# Remodelling a nanobody interface with a bacterial deaminase-reductase domain protein

The target is a bacterial bifunctional deaminase-reductase C-terminal domain-containing protein: MTRTGSGPLSPDELADWYAEPADLGEGTWVRASFITSLDGRVTGPDGRSGSLNAGSEGDAAVFAHLREWADVVVVGAGTVIEEEYTPLPGVALAVVTRGEVLPPTLAHTEPDAGGPETGEVVLVGGKGELTAAQIRAALVERGWRRIVVEGGPHLLDTWLREGLLDELCLTVRPVLAGGGGPLLVGRDVELDRLAGEATHLLTWGGDVLLRTRLR

The starting binder is a nanobody (VHH): QVQLQESGGGLVQAGGSLRLSCTTSGFTDSDYTNSWFRQAPGEEREFVGAIDWSDGDTDYADSVKGRFTISRDNAKNTFYLQMNSLKTEDTAVYYCAAGRRTVVGGVYFLDLYYWGQGTQVTVSS

Backbone model:
């Protein structure tokens, strides 16, 4: 049953609209939050999502809310470098990489005296390319059940291909980007008609915000 | 409690060599990585190189490859950064860092939040 409405949403309304399943208990919930153009591009002409997401108050609000909900945010090293990620307040950041090299923007982390107001940063790697199943199992073993996958598109493709993404929160900007930049799902990614159920649809400042249950 | 202490910094002429030491304590096993970072005045802290405690595998930033070598002495719980062919661009405060390495089903986690206080290296022309 698709719930419909319009933003702006208050923080209490965001918590309601984006609540995890009531029957989850101690189970694991994996969410992704992405912004696209109408034609499915995840970056602007400059190769950054910033040119696409600038001015989308709804996307920013959902993005911030999901980070407050999460135990850990999972992101590829390439995206950390491109989007200049820094350590996140109140939530762990898991950077998926092949090496043990810390992206430059994360090299500024100093331990806070007296305790962490900034979540920990961990590098996650292994021999060769990691599967989403490997990543998920390792995160859960570490005690992180509430997982947000923030990107990039290659990391998202891995979770989709393995059927391990529980929901997709998608902001669609009413623009056509064109060009050769990355799509939300890569052209060479084969999905066997992955169908979801839209749990809600919002309009907010001209953007369309979808929440889709995939599992 | 994990502690790291750098030593060996100082003034050296361009083309010279210097060896930094990082003494570690408080680790209860051998599954961690020692890393070196540096920060020049007004610059961001940048990666220099790393060595795994367990297997000795190393990695280096391109700017120092072939000139810097990281090694370890497990008996002394000490890591070394040997810096050769030093350039004035290598002038910085050098920081030792260590990450706890945990392996789950072939996946490793490296927590990079143990840092030393830093030691100044100055390369004069």
């Amino acid at each position: 049953m698709t719930r419909t409405g319009s933003g702006p949403l208050s923080p209490d309304e965001l918590a309601d609209w984006y609540a995890e399943p009531a029957d989850l208990g101690e189970g694991t919930w994996v969410r992704a939050s992405f912004i696209t153009s109408l034609d499915g591009r995840v970056t602007g002409p400059d190769g950054r999502s910033g040119s696409l997401n600038a001015g989308s108050e709804g996307d920013a609000a959902v993005f911030a809310h999901l980070r407050e909900w999460a135990d850990v945010v999972v992101v590829g090293a390439g995206t950390v470098i491109e989007e200049e990620y820094t350590p996140l307040p109140g939530v762990a950041l898991a950077v998926v990489t092949r090496g043990e090299v810390l992206p430059p923007t994360l090299a500024h982390t100093e331990p806070d005296a007296g305790g962490p107001e900034t979540g920990e940063v961990v590098l996650v790697g292994g021999k060769g390319e990691l599967t989403a199943a490997q990543i998920r199992a390792a995160l859960v073993e570490r005690g992180w059940r509430r997982i947000v996958v923030e990107g990039g598109p290659h990391l998202l493709d891995t979770w989709l291909r393995e059927g391990l993404l529980d929901e997709l929160c998608l902001t669609v900007r009413p623009v056509l980007a064109g060009g050769g930049g990355p799509l939300l799902v890569g052209r060479d990614v084969e999905l066997d008609r992955l169908a979801g159920e839209a749990t809600h649809l919002l309009t907010w400042g001209g953007d369309v915000l979808l929440r889709t249950r995939l599992r | 409690q994990v502690q790291l202490q750098e030593s060996g910094g100082g003034l050296v002429q361009a083309g010279g060599s210097l060896r930094l030491s990082c003494t570690t304590s408080g680790f209860t096993d051998s599954d961690y990585t020692n890393s070196w970072f540096r920060q020049a005045p007004g610059e961001e802290r940048e990666f220099v190189g790393a060595i795994d405690w367990s297997d000795g595998d190393t990695d280096y930033a391109d700017s120092v490859k072939g000139r810097f070598t990281i090694s370890r002495d497990n008996a002394k719980n000490t890591f070394y950064l040997q810096m050769n062919s030093l350039k004035t661009e290598d002038t910085a405060v050098y920081y030792c860092a260590a990450g706890r390495r945990t392996v789950v089903g072939g996946v490793y986690f490296l927590d990079l939040y143990y840092w030393g206080q830093g030691t100044q290296v100055t390369v004069s022309s």

The site centres on a target strand, Val121 to Gly125, flanked by a helix carrying Ala138 and Arg142 and a loop carrying Glu100. The binder's CDR3 loop pairs with this strand through the backbones of Tyr108 and Leu110, while its Val104, Val107 and Phe109 lie against the helix. Numbering is sequential along each chain, and every replacement is in the binder.

All structures and changes in binding described here come from computation rather than experiment.

## 1. Gly106Tyr + Val107Tyr + Tyr108Lys

Gly106Tyr + Val107Tyr + Tyr108Lys is predicted to diminish binding relative to the starting design. Originally, Gly106 grazes the target, Val107 rests on target Leu130, Gln134 and Ala138, and Tyr108 hydrogen-bonds to the backbone of target Gly99. The variant cannot be placed reliably, so crowding by the new rings is only a possible cause.

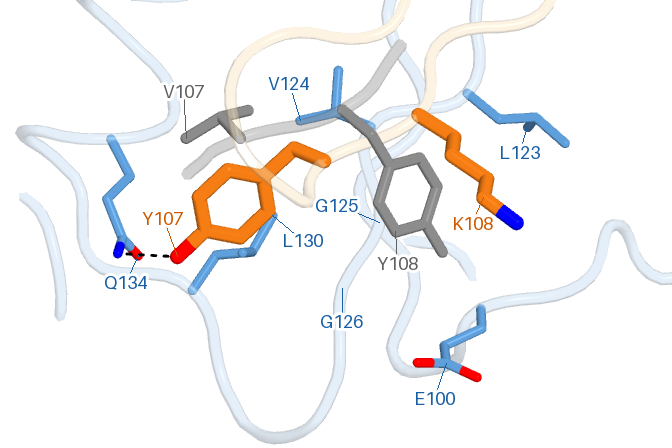
Tyr108Lys and Val107Tyr near target Glu100, Gly125 and Leu130, with old side chains gray, new ones orange and target residues blue. Here and below, any dashes link polar atoms that lie close in one sampled model; the discussion ignores those that don't recur across predictions.

## 2. Asp52Asn + Phe109Tyr + Leu110Phe

Diminished binding is predicted for Asp52Asn + Phe109Tyr + Leu110Phe. Asp52 has no stable partner, but Phe109 occupies a largely nonpolar patch around target Val122, Val124 and Leu139, and Leu110 meets target Glu100 and Leu123. An added hydroxyl or a bulkier neighbour may fit poorly here, although the new arrangement is uncertain.

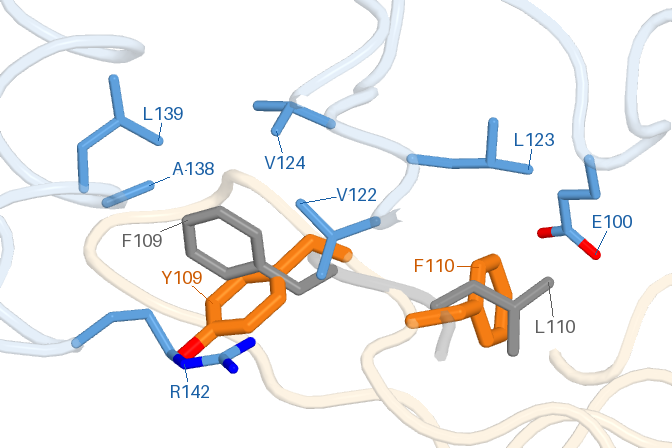
Phe109Tyr and Leu110Phe beside target Val122, Leu123 and Val124.

## 3. Thr33Ile + Arg101Lys

Thr33Ile + Arg101Lys leaves predicted binding about the same and is not retained. Ile33 in CDR1 gains a contact with target Glu100, while Lys101 loses the salt bridge that arginine makes to it. The effects may cancel, or both may be small.

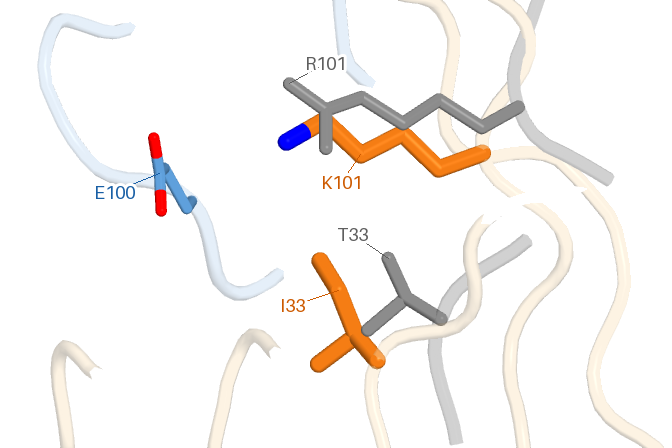
Thr33Ile and Arg101Lys around target Glu100.

## 4. Val104Asn + Leu110Phe

Together, Val104Asn + Leu110Phe are expected to diminish binding. No dependable complex emerges to show what becomes of the contacts of Val104 with target Ala138 and Glu141, or of Leu110 with the strand. Leu110Phe recurs from round 2, which casts suspicion on it without isolating it.

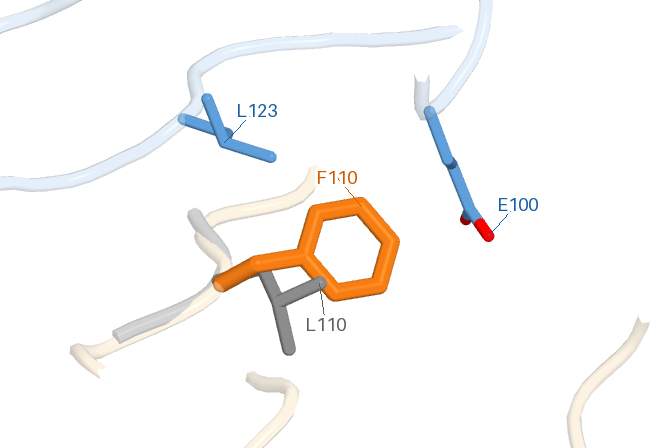
Leu110Phe with target Glu100 and Leu123.

## 5. Val107Asn

Val107Asn alone is predicted to diminish binding. Valine sits against target Leu130, Gln134 and Ala138, where a polar amide would probably shed water without adequate compensation. The variant's own contacts are unresolved.

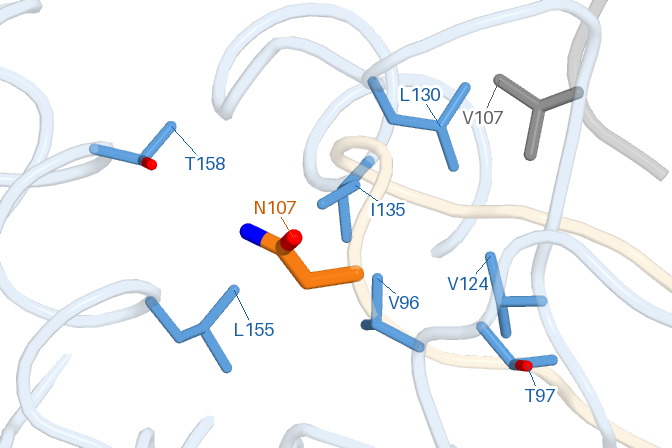
Val107Asn, overlaid on the earlier pose, near target Val124, Leu130 and Ile135.

## 6. Val104Ile

With Val104Ile, computed binding is essentially unchanged, and the starting design remains the running best. Isoleucine keeps valine's contacts with target Ala138 and Glu141, suggesting that the helix accommodates an extra carbon without rewarding it.

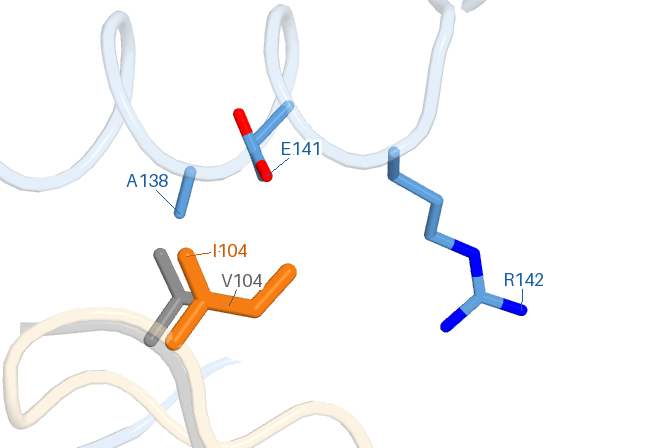
Val104Ile beside target Ala138, Glu141 and Arg142.

## 7. Phe109Arg

The prediction for Phe109Arg is diminished binding. The variant has no trustworthy placement, but the phenylalanine it removes lies among nonpolar target residues and against target Arg142. Burying a positive charge beside another is a plausible penalty.

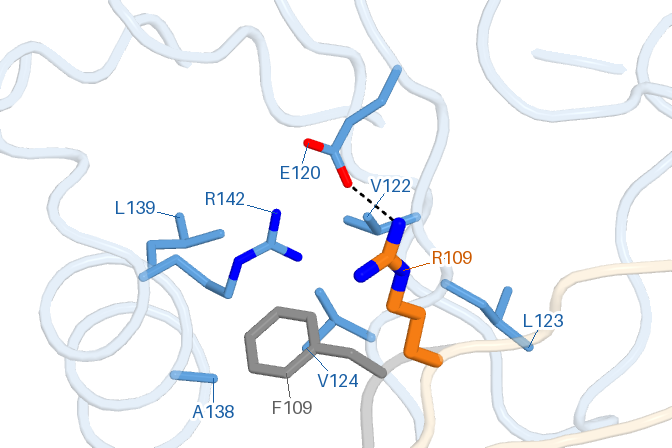
Phe109Arg among target Val122, Val124, Leu139 and Arg142.

## 8. Arg101Ser + Phe109Leu

Arg101Ser + Phe109Leu makes little difference to predicted binding and is set aside. Ser101 gives up the salt bridge to target Glu100, while Leu109 still reaches target Val124, Ala138 and Arg142, though no longer Val122 or Leu139. Neither that bridge nor the aromatic ring appears essential.

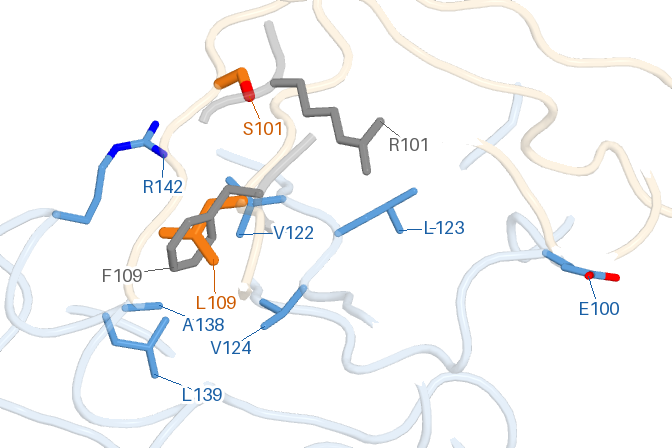
Phe109Leu and Arg101Ser with target Glu100, Val124 and Ala138.

## 9. Phe109Leu + Tyr113Phe

Phe109Leu + Tyr113Phe is predicted to boost binding and becomes the running best. Leu109 sits as in round 8. Position 113 shifts from brushing target Pro111 and Glu120 to brushing target Thr109 and Glu110, and binder Trp115 gains contact with target Leu102. These modest changes do not clearly explain the gain.

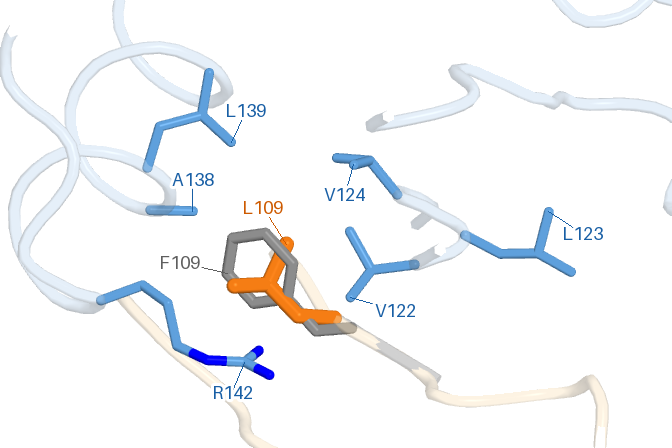
Phe109Leu facing target Val124, Ala138 and Arg142.

## 10. Val104Ile + Tyr108Arg + Asp111Thr

A boost in binding is predicted for Val104Ile + Tyr108Arg + Asp111Thr, and all three are carried forward. Arg108 preserves the backbone hydrogen bond to target Gly125 and adds a salt bridge to target Glu100. Thr111 trades aspartate's bridge with target Arg142 for a hydrogen bond to target Glu120. Since Ile104 keeps the same partners and is neutral in round 6, the other two replacements probably matter more.

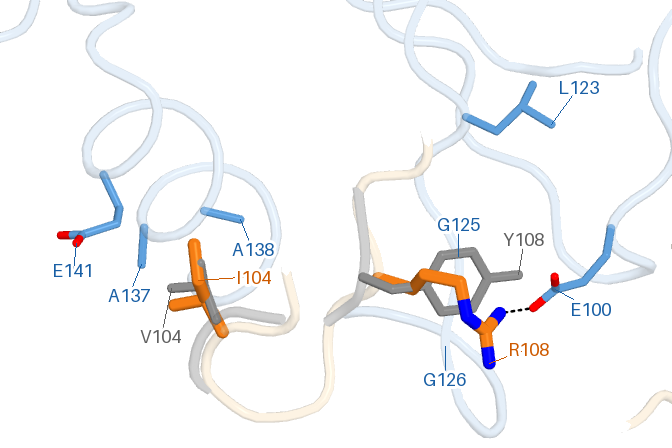
Tyr108Arg and Val104Ile with target Glu100, Gly125, Ala138 and Glu141.

## 11. Gly105Ile

Gly105Ile diminishes predicted binding. Glycine only skims target Gln134, and isoleucine only skims target Ala137, so the contacts offer little explanation. The loop may need glycine's conformational freedom.

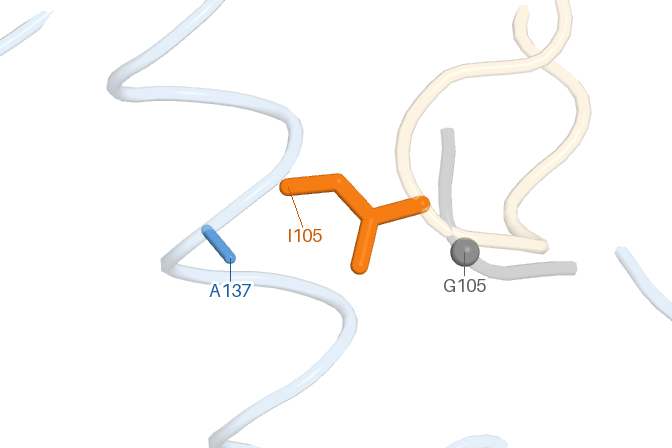
Gly105Ile near target Ala137.

## 12. Leu110Tyr + Thr111Asp

Leu110Tyr + Thr111Asp is predicted to diminish binding sharply. Tyr110 keeps the backbone bond to target Leu123. Asp111 recovers the bridge to target Arg142 but puts a negative charge beside target Glu120. Binder Arg108 also loses its bridge to target Glu100, and binder Leu109 its contact with target Val122, suggesting that the disturbance spreads along CDR3.

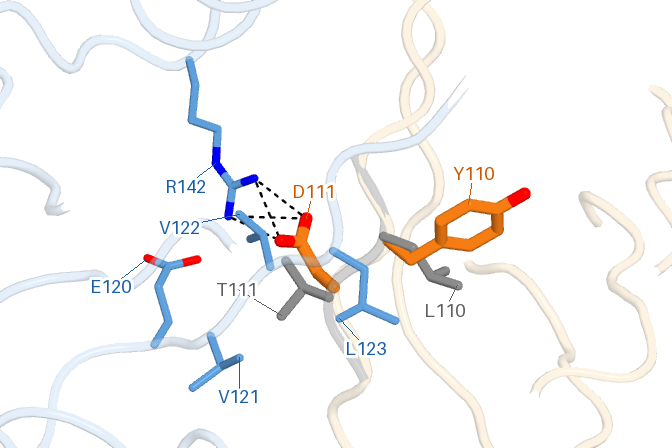
Thr111Asp and Leu110Tyr beside target Glu120, Leu123 and Arg142.

## 13. Ile104Lys + Leu109Glu

Binding is expected to diminish greatly with Ile104Lys + Leu109Glu. Ile104 lies on the target helix and Leu109 covers target Val122, Val124 and Ala138. No reliable complex results, but charge at 109 probably suits this nonpolar patch poorly, as in round 7.

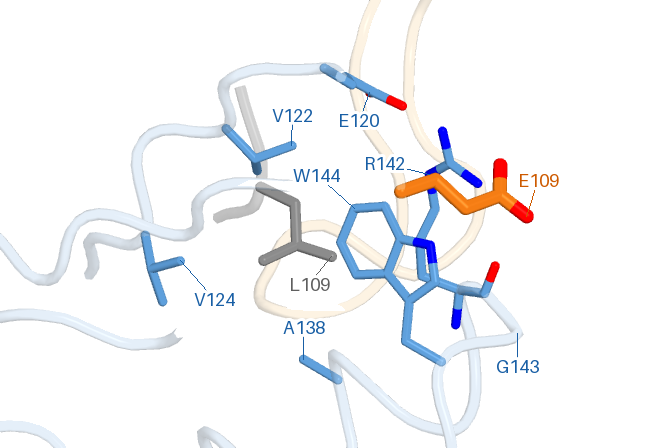
Leu109Glu, superimposed on the earlier pose, near target Val122, Val124 and Arg142.

## 14. Leu109Phe + Leu112Lys

Leu109Phe + Leu112Lys strongly diminishes computed binding, and the new geometry is uncertain. Phenylalanine occupies the patch around target Val124 in the starting design, so Lys112 is the likelier cause: it introduces charge where leucine lightly touches target Val121 and Leu123.

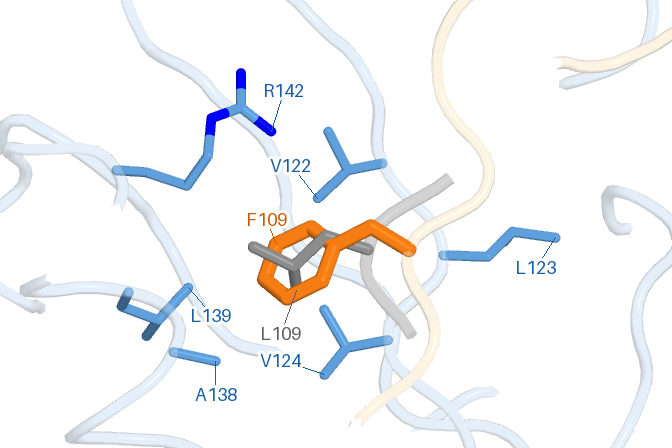
Leu109Phe among target Val122, Val124 and Ala138.

## 15. Leu110Glu + Leu112Met + Phe113Tyr

For Leu110Glu + Leu112Met + Phe113Tyr, predicted binding is severely diminished. In the running best, Leu110 pairs with target Leu123, while Leu112 and Phe113 make only glancing contacts. A carboxylate beside the hydrophobic strand may be costly, but the variant has no credible placement and the three effects cannot be separated.

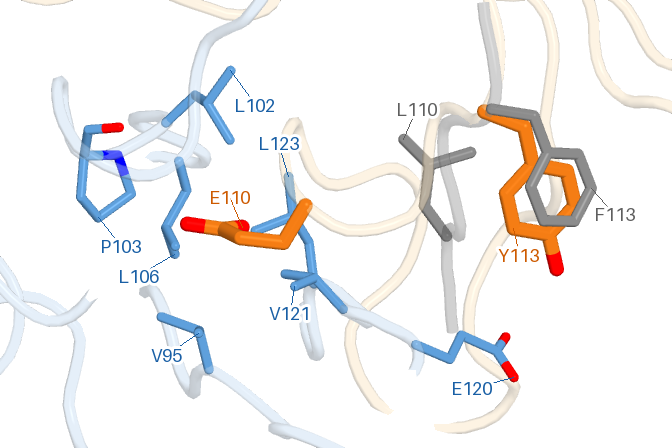
Leu110Glu and Phe113Tyr, overlaid on the earlier pose, near target Leu102, Val121 and Leu123.

## 16. Thr33Arg

Thr33Arg is predicted to boost binding greatly and joins the running best. Threonine has no lasting target contact, whereas the longer, positive arginine forms a salt bridge with target Glu100, the likely source of the gain. The interface also shifts: binder Leu112 settles on target Thr109 and Val121, and binder Glu44 and Arg45 release target Val101 and Leu102. Binder Asp59 approaches target Glu100, a repulsion that Arg33 may offset.

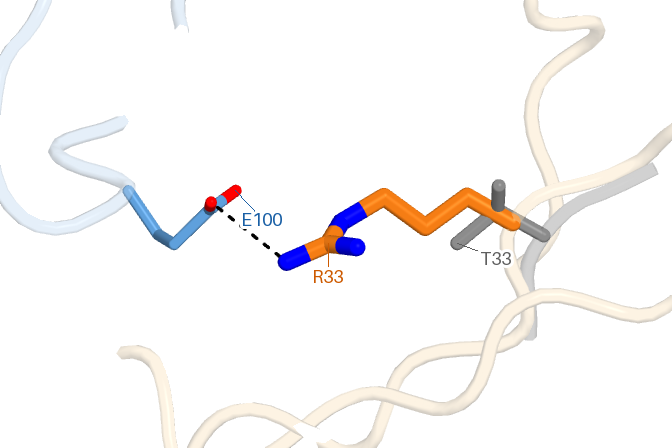
Thr33Arg and target Glu100, with the old binder laid onto the new pose.

## 17. Val107Phe + Leu110Tyr

Markedly diminished binding is predicted for Val107Phe + Leu110Tyr. Val107 fits against target Leu130, Gln134 and Ala138, and Leu110 against target Leu123. Aromatic rings may be too large for these places, though the new contacts cannot be established.

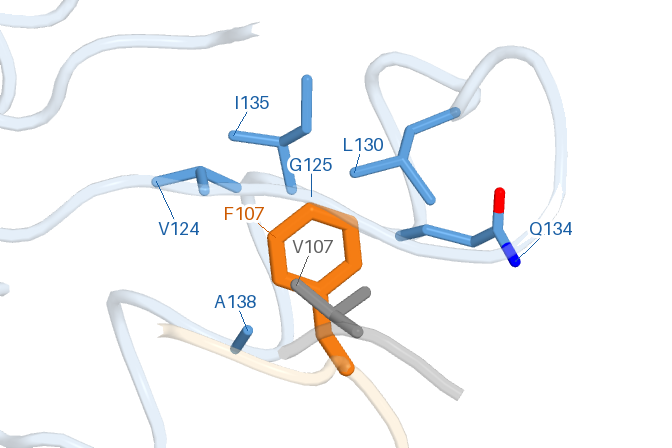
Val107Phe, superimposed on the earlier pose, near target Leu130, Gln134 and Ala138.

## 18. Thr58Trp + Gly106Ala + Leu112Val

Thr58Trp + Gly106Ala + Leu112Val is expected to diminish binding substantially. Trp58 loses a faint contact with target Lys127, Ala106 touches the target only lightly, and the shorter Val112 loses leucine's packing against target Thr109, Val121 and Leu123. Binder Arg108 also leaves target Glu100 and lies near the like-charged target Lys127. Both lost packing and poorer charge pairing may contribute.

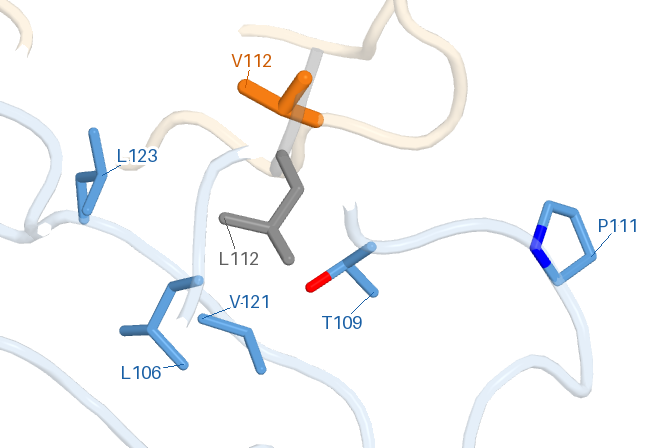
Leu112Val with target Thr109, Val121 and Leu123.

## The resulting design and what the target favors

The overall best is the design from round 16: QVQLQESGGGLVQAGGSLRLSCTTSGFTDSDYRNSWFRQAPGEEREFVGAIDWSDGDTDYADSVKGRFTISRDNAKNTFYLQMNSLKTEDTAVYYCAAGRRTVIGGVRLLTLFYWGQGTQVTVSS

It carries Thr33Arg + Val104Ile + Tyr108Arg + Phe109Leu + Asp111Thr + Tyr113Phe. Its interface is modelled with confidence, and its predicted binding is far better than that of the starting design.

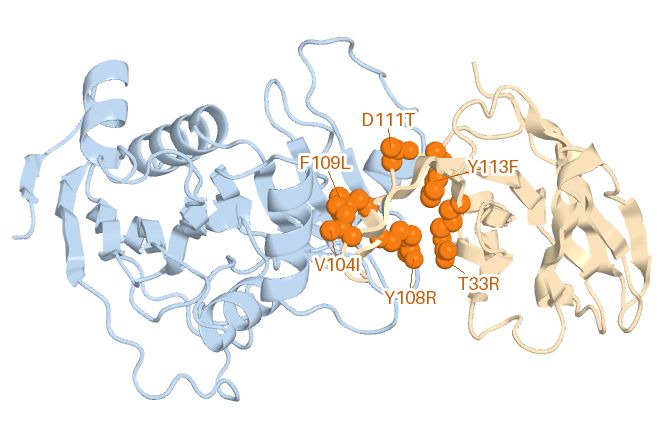
The final complex, with the target pale blue, the binder pale orange and side chains that differ from the start as orange spheres.

The predictions favor a CDR3 whose backbone pairs with target Leu123 and Gly125 through positions 110 and 108, surrounded by nonpolar side chains. These are valine or isoleucine at 104, valine at 107, leucine or phenylalanine at 109, and leucine at 110 and 112. Binder Phe37, Phe113 and Trp115 extend this surface over target Leu102.

Around that core, they favor complementary charge. Arginines at 33 and 108 engage target Glu100, with the clearest evidence for Arg33, while binder Asp57 and Asp59 pair with target Lys127. Neutral threonine at 111 appears preferable to aspartate near target Glu120, although it is never tested alone.

Single replacements argue against isoleucine at 105, asparagine at 107 and arginine at 109. Combined replacements suggest, less firmly, avoiding aromatic rings at 107 and 110, charge at 109, 110 and 112, and a shorter side chain at 112.